Target, a DUF2441 domain-containing protein from Burkholderiaceae (possibly a single domain of it): MSRLFFVARSRHAPGDTLGAGHFGAGFKRYRYDAQTMGGAQAAWRLASELLVENVRRARFPSLPSRFECSFAFNDEDHALAEMADGTFLHEVRLVNPGASTHVAGFNLMSSYRRFAVDQDFIEMTEAIADAYWSGRDIIVPEVLSLSPLEVVSCLS

Starting design, an 85-residue minibinder: DFLKIKREFKTVLYNSDNFEEFVEGFKKRLGEFLSEEEKDEFIEMLEERGLDESIFESEFTFSVFSEFLKKKDPDFDPNVFPFRD

Predicted starting complex, target first:
């Protein structure tokens, strides 16, 4: 079984549990914000994620939703590539080691792919989602599971 | 090295509360990798795209920078070096 890696803005101790759905929880708490331009950016990110989820529900319903799952890298170098100053690299494992997983292209969810100028947003996002849920076009893999993650160690 | 550039760019975005702080940090931290002319060119590219004062958290800022790098260096591949939040 491949080792799993997670980058966070907080240092976590061995044995800490990182709840599934942490990424999705941020979007679930989205509130309308008429007073800042940051609200408009959040709306585009939410729209993209909702379209990706709609494709999953329609065509890949057995796969873990991005709103409900944990994410990890299965390659330390790919996780290292996501670090910034003030972030921490962790080795993690699934709390439920027998839980099913989906491996998808982390590269497909890049800003370059999702928010390209001069492309039809819906058509582009649905094509990206189809590749993502079908496991095609993987260059940088990420692992999705409904299992929570347990911190093995902080490597940085 | 695209990984070092990515790390510095993400660090600037994470540490910026507004566009002015982003521009200042970008010019400072990316100076090892980009000329003053190249940095000015990127900022012009952002402005042409109408990006607002909250861009340090914007997926569009990542997208524009990926596009900028692709235009400047034929070896840059945004699928191999994805920029995302």
């Amino acid at each position: 079984m491949s080792r799993l890696f997670f980058v966070a803005r907080s240092r976590h101790a061995p044995g800490d549990t990182l709840g599934a759905g942490h990424f999705g929880a941020g979007f679930k708490r989205y509130r309308y914000d008429a007073q800042t331009m940051g609200g408009a950016q959040a709306a585009w990110r939410l729209a993209s994620e909702l379209l990706v989820e709609n494709v999953r529900r329609a065509r890949f319903p057995s796969l873990p939703s991005r709103f409900e799952c944990s994410f990890a890298f299965n390659d330390e170098d790919h996780a290292l590539a996501e670090m910034a100053d003030g972030t921490f690299l962790h080795e993690v494992r699934l709390v439920n080691p027998g839980a099913s997983t989906h491996v998808a292209g982390f590269n497909l969810m890049s800003s370059y792919r999702r928010f390209a100028v001069d492309q039809d947003f819906i058509e582009m996002t649905e094509a990206i989602a189809d590749a993502y849920w079908s496991g095609r076009d993987i260059i940088v893999p990420e692992v999705l599971s409904l299992s929570p993650l347990e911190v093995v160690s902080c490597l940085s | 090295d695209f990984l070092k550039i990515k790390r510095e760019f993400k660090t600037v975005l994470y540490n910026s509360d507004n566009f002015e702080e982003f521009v200042e940090g970008f010019k400072k931290r990316l100076g090892e990798f980009l000329s003053e002319e190249e940095k000015d060119e990127f900022i012009e590219m952002l402005e042409e795209r109408g990006l607002d004062e909250s861009i340090f958290e914007s997926e569009f800022t990542f997208s524009v920078f990926s596009e900028f790098l692709k235009k400047k260096d034929p070896d840059f591949d945004p699928n191999v070096f994805p920029f995302r939040d």

The site had two main parts. Helix 1 of the binder lay along target residues Ala81 to Thr87, where a helix runs into a loop. Helix 4 and the C-terminal loop of the binder covered a largely helical surface formed by target Gln41, Trp44, Arg45 and the stretch from Phe106 to Phe115, with Ile139, Val140 and Glu142 alongside. All structures and all effects on binding described here were computed, not measured. Each mutant was built from, and compared with, the best design up to that point, called the reference.

Mutant 1, Arg7→Phe/Glu57→Asp, was predicted to strengthen binding. In helix 1, Arg7 had rested on target Ala84 and formed a salt bridge with target Asp85. The phenylalanine gave up that charge pair but lay across target Met83, Ala84 and Asp85, suggesting that this loop suits a broad nonpolar ring. Binder loop residue 57, previously without a stable contact, now grazed target Arg45, while binder Arg49 lost its contact with target Val117. The gain could not be divided between the two changes, and both entered the reference.

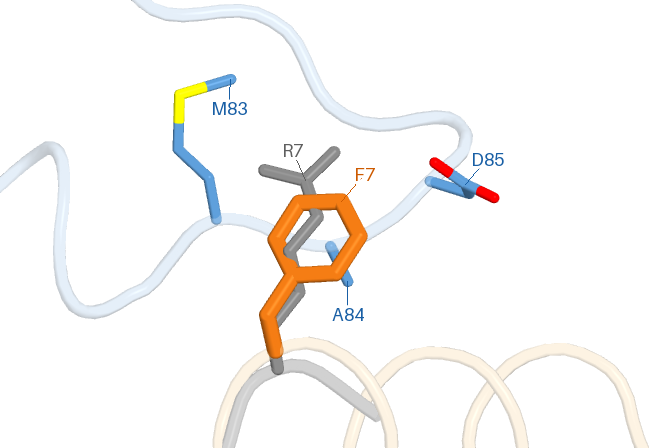
Arg7→Phe beside target Met83, Ala84 and Asp85, with the old side chain in gray, the new one in orange and target residues in blue. Throughout, dashed lines are the polar contacts of just the one model drawn; a bond that most other predictions lack is treated as absent in the text.

Mutant 2, Glu59→Asp/Phe83→Tyr, was predicted to impair binding. Glu59, in helix 4, had lain against target Arg45 and Phe115 and made a salt bridge with the arginine. The shorter aspartate still touched target Ser111 and Phe115 but no longer reached Arg45. In the C-terminal loop, Tyr83 kept the main-chain pairing with target Ser111 but lost a further hydrogen bond to that residue, and neighboring Arg84 lost its hydrogen bond to the target Phe106 backbone. Either change could have been responsible, and neither was kept.

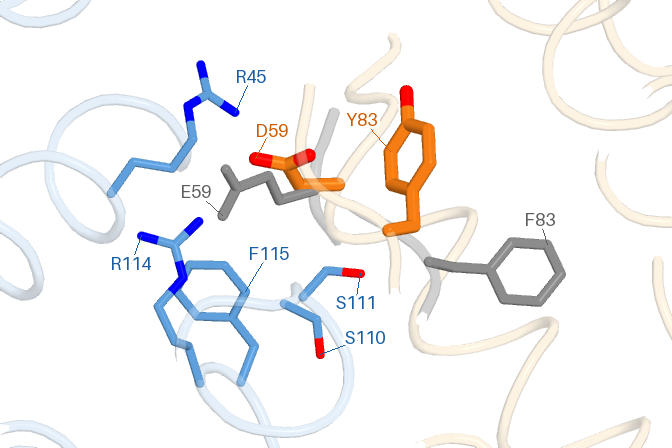
Glu59→Asp/Phe83→Tyr, shown with target Arg45, Ser110, Ser111, Arg114 and Phe115.

Mutant 3, Phe7→Leu/Phe62→Pro, was predicted to be severely harmful. The complex could not be modelled with confidence, so there were no new contacts to examine. Phe7 had covered target Met83 to Asp85, whereas Phe62 had only brushed target Ser111. Proline lacks the amide hydrogen needed within a helix and may have distorted helix 4, although loss of the ring at position 7 could also have contributed. The reference was unchanged.

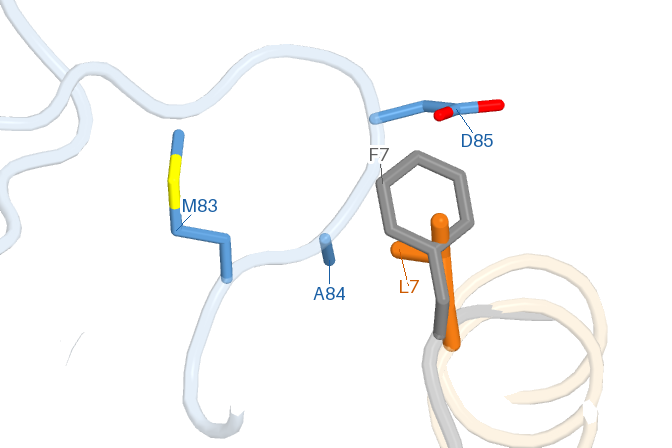
Phe7→Leu, shown with target Met83, Ala84 and Asp85.

In mutant 4, Glu59→Leu/Asn79→Val was predicted to weaken binding. Leu59 remained against target Arg45 and Phe115, but without the salt bridge or the backbone hydrogen bond to target Ser111. In the C-terminal loop, Val79 still touched target Ile139 but could not replace the hydrogen bond from Asn79 to target Arg113. Binder Ile55 gained contacts with target Met37 and Gln41, while binder Arg29 lost its salt bridge and Pro82 part of its packing. The combined loss of polar interactions was a plausible cause, and the mutant was set aside.

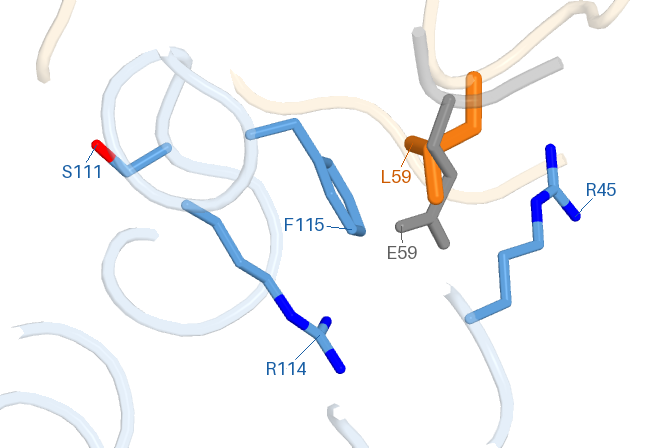
Glu59→Leu among target Arg45, Ser111, Arg114 and Phe115.

Mutant 5, Phe7→Met, was predicted to be harmful. Where the ring had covered target Met83, Ala84 and Asp85, methionine only skimmed the first two. New contacts between binder Lys6 and target Ala81 did not compensate. Because this was a single change, it suggested that hydrophobicity alone was insufficient and that the flat, rigid shape of the ring mattered. Phe7 stayed.

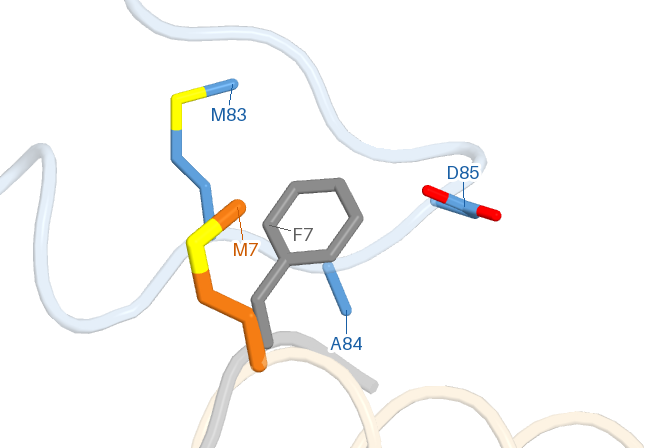
Phe7→Met next to target Met83, Ala84 and Asp85.

Mutant 6, Pro82→Leu, was predicted to be harmless, with no clear gain. Pro82, in the C-terminal loop, had sat against target Phe106, Asn107 and Val140, and leucine extended this footprint to target Ser110 and Ser111. However, binder Glu59 lost contacts with target Ser111 and Phe115, and binder Phe60 parted from target Trp44. Better packing in the loop may have been offset along helix 4. The change was not adopted.

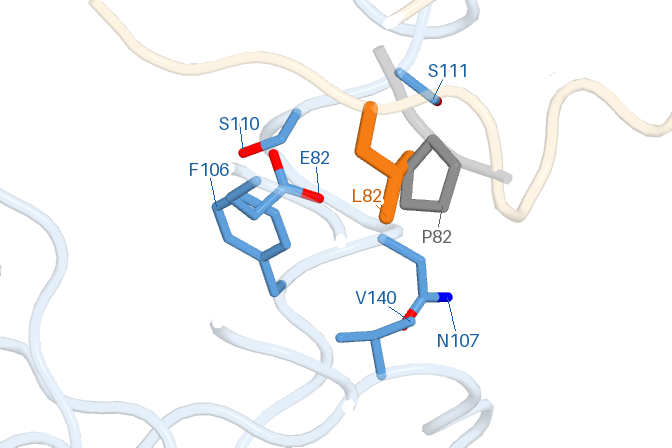
Pro82→Leu, shown with target Glu82, Phe106, Asn107, Ser110, Ser111 and Val140.

Mutant 7, Ser63→Ala, was predicted to improve binding. The serine, in helix 4, had touched target Ser111 and hydrogen-bonded to its backbone. Alanine lost that bond but fitted against both target Ser111 and Phe115. A small nonpolar group probably suited this close approach better than a hydroxyl, which is costly to strip of water, and alanine also favors helix formation. This mutant became the reference.

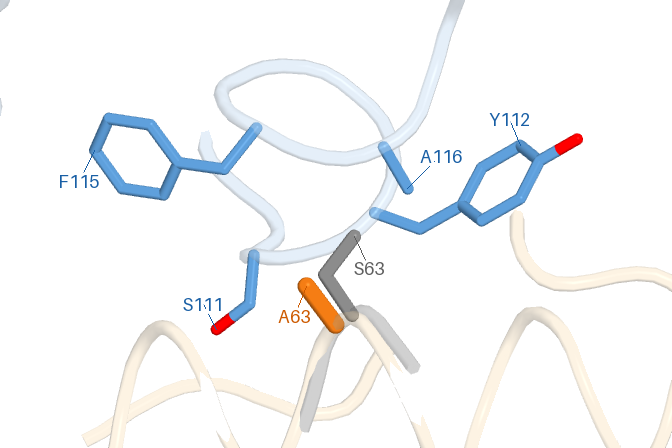
Ser63→Ala facing target Ser111, Tyr112, Phe115 and Ala116.

For mutant 8, Ile55→Asn/Ser66→Thr, the prediction was weaker binding. Ile55, in a binder loop, had made no lasting target contact, and asparagine only grazed target Gly38 and Gln41. Thr66, in helix 4, lay against target Tyr112 as the serine had. Elsewhere, binder Lys70 lost contact with Tyr112, and binder Glu59 and Arg84 each lost a hydrogen bond to the target. The contacts at the changed positions did not explain the result, though a β-branched threonine may have sat poorly in the helix. Both changes were dropped.

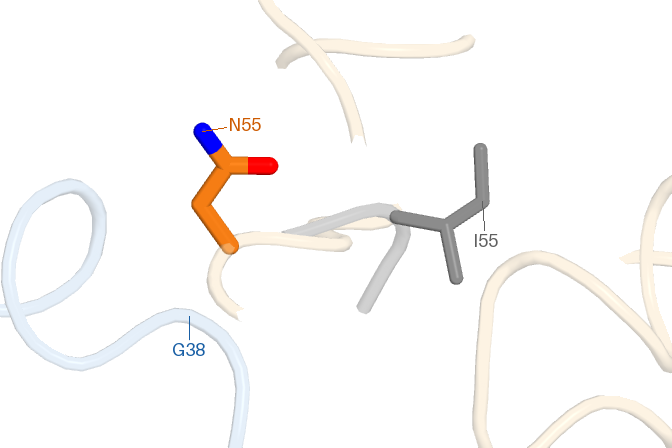
Ile55→Asn near target Gly38, with the old binder superimposed on the new pose.

Mutant 9, Phe60→Leu/Arg84→Asp, was predicted to impair binding severely. Phe60, in helix 4, had nestled among target Gln41, Trp44 and Phe115, whereas leucine made only glancing contact with Phe115. Arg84, despite lying near the like-charged target Arg66, had formed a salt bridge with target Glu142, hydrogen-bonded to the target Phe106 backbone and lain along target Phe106, Met109 and Ser110. The short, oppositely charged aspartate retained only the packing against Phe106 and Ser110. Two apparent anchors were thus disturbed at once, and their shares of the loss could not be separated. The mutant was discarded.

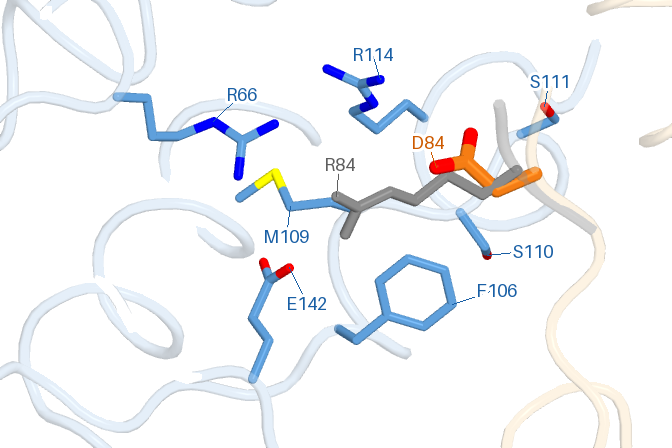
Arg84→Asp, shown with target Arg66, Phe106, Met109, Ser110, Ser111, Arg114 and Glu142.

Mutant 10, Tyr14→Leu/Asn79→Asp, was predicted to be helpful. In helix 1, leucine kept the tyrosine's contact with target Arg9 but not that with target Ala84. Asp79 stayed against target Ile139 and turned the hydrogen bond with target Arg113 into a salt bridge. Adding a complementary charge without altering side-chain size was the more evident explanation, but neither change was tested alone. Both were carried into the reference.

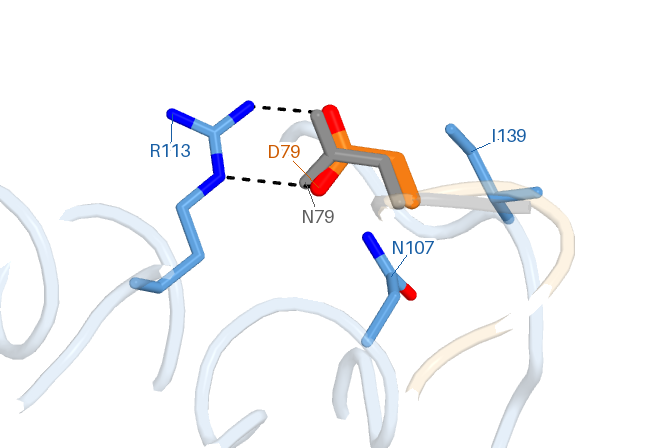
Asn79→Asp beside target Asn107, Arg113 and Ile139.

In mutant 11, Lys70→Met/Pro82→Thr was predicted to leave binding essentially unchanged. Met70, in helix 4, leaned on target Tyr112 as the lysine had. Thr82 kept target Phe106 and exchanged contacts with target Asn107 and Val140 for packing on target Ser110 and a hydrogen bond to target Glu82. The main-chain pairing of binder Phe83 moved from target Ser111 to Ser110. The loop appeared able to adopt another arrangement of similar quality, and the reference was retained.

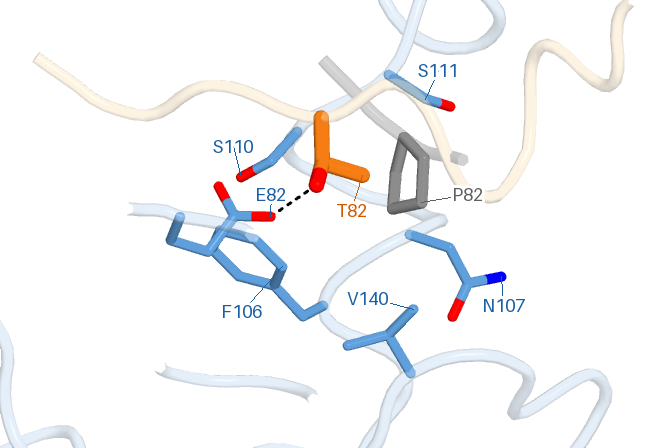
Pro82→Thr, shown with target Glu82, Phe106, Asn107, Ser110, Ser111 and Val140.

Mutant 12 introduced Phe7→Met into the updated reference and was predicted to weaken binding. As in mutant 5, methionine made only slight contact with target Met83 and Ala84 and none with target Asp85. The preference for the ring therefore held after the changes at binder positions 14, 63 and 79, and Phe7 was again kept.

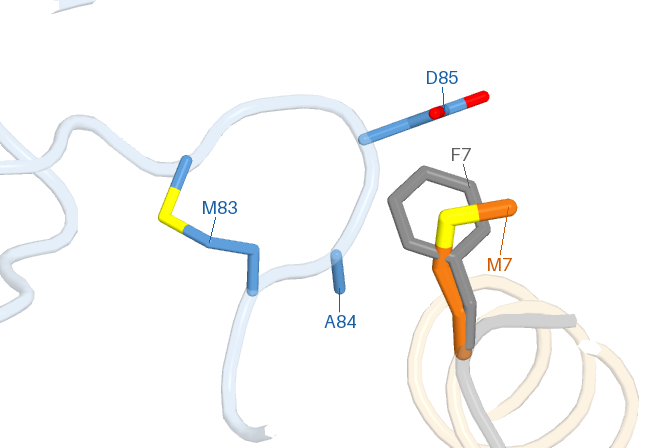
Phe7→Met with target Met83, Ala84 and Asp85.

Mutant 13, Glu59→Val, was predicted to be harmless, though not helpful. Valine preserved the packing against target Arg45 and Phe115 and the backbone hydrogen bond to target Ser111, losing only the side-chain bond to that serine. In this reference, the salt bridge to target Arg45 came from binder Asp57 rather than Glu59, which may have made the glutamate's charge dispensable. The predicted losses in mutants 2 and 4 might thus have reflected their accompanying changes or the earlier background. Glu59 remained.

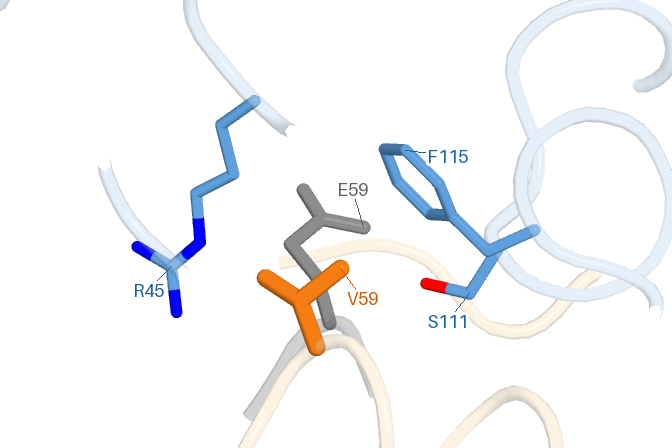
Glu59→Val among target Arg45, Ser111 and Phe115.

Mutant 14, Thr11→Phe/Arg84→Met, was predicted to be strongly harmful. No reliable arrangement of the complex emerged. Thr11, in helix 1, had fitted against target Asp85 and hydrogen-bonded to its backbone, a role for which phenylalanine is bulky and has no hydroxyl. Methionine approaches arginine in length but could not reproduce its bonds to target Glu142 and the Phe106 backbone. Either change might have sufficed, and neither was taken forward.

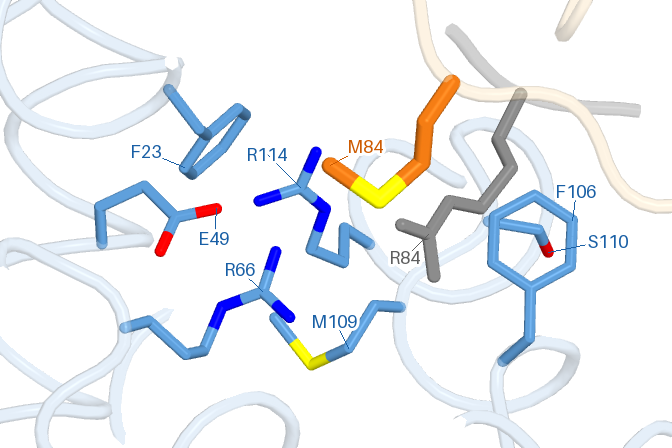
Arg84→Met, shown with target Phe23, Glu49, Arg66, Phe106, Met109, Ser110 and Arg114.

Mutant 15, Phe60→His/Ser66→Leu, was predicted to weaken binding greatly. The smaller, more polar histidine lost target Trp44 and Phe115 and only brushed target Gln41, while Leu66 still met target Tyr112. Together with mutant 9, this pointed to a need for a large nonpolar ring at position 60, although both mutants carried a second change. The reference stood.

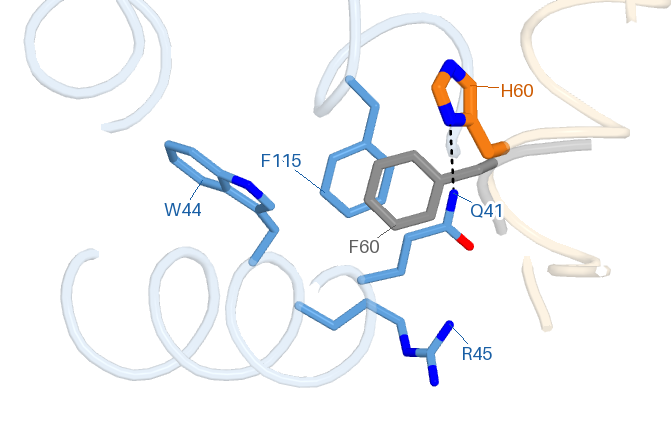
Phe60→His facing target Gln41, Trp44, Arg45 and Phe115.

The best design overall was mutant 10, which carried Arg7→Phe/Tyr14→Leu/Glu57→Asp/Ser63→Ala/Asn79→Asp. Its interface was modelled with confidence, and it was predicted to bind far better than the starting design.

Final design: DFLKIKFEFKTVLLNSDNFEEFVEGFKKRLGEFLSEEEKDEFIEMLEERGLDESIFDSEFTFAVFSEFLKKKDPDFDPDVFPFRD

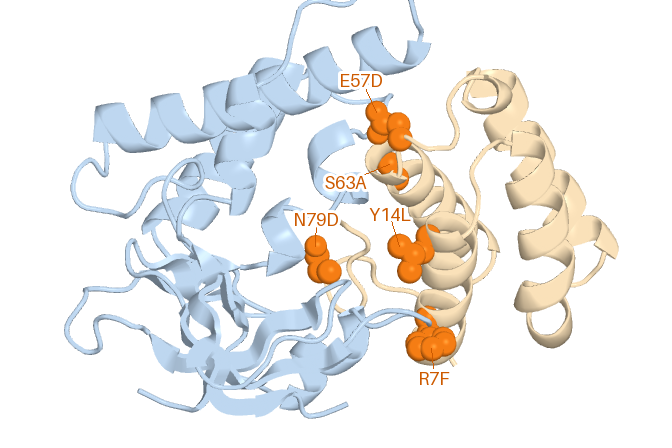
The whole final complex, with the target in pale blue, the binder in pale orange and side chains that differ from the start as orange spheres.

Overall, the predictions favored a binder that combined two aromatic anchors with well-placed charges. Phe7 covered target Met83 to Asp85, and Phe60 sat among target Gln41, Trp44 and Phe115. A small nonpolar residue was preferred at binder position 63, next to target Ser111. The favored design paired binder Asp57, Asp79 and Arg84 with target Arg45, Arg113 and Glu142, respectively. It also retained binder Thr11 and Arg29 at target Asp85, and binder Lys6 and Lys10 at target Glu82. Only the preferences at positions 7 and 63 rested on single changes, and the others were inferred from paired changes or contacts.

Binder position 82 tolerated leucine and position 59 valine, as did position 70 methionine alongside Thr82, all without predicted gain. The predictions argued against methionine at position 7. With less certainty about the individual cause, they also disfavored replacing Phe60 or Arg84, adding bulk at positions 11 or 66, removing the polar group at position 79 and placing proline within helix 4.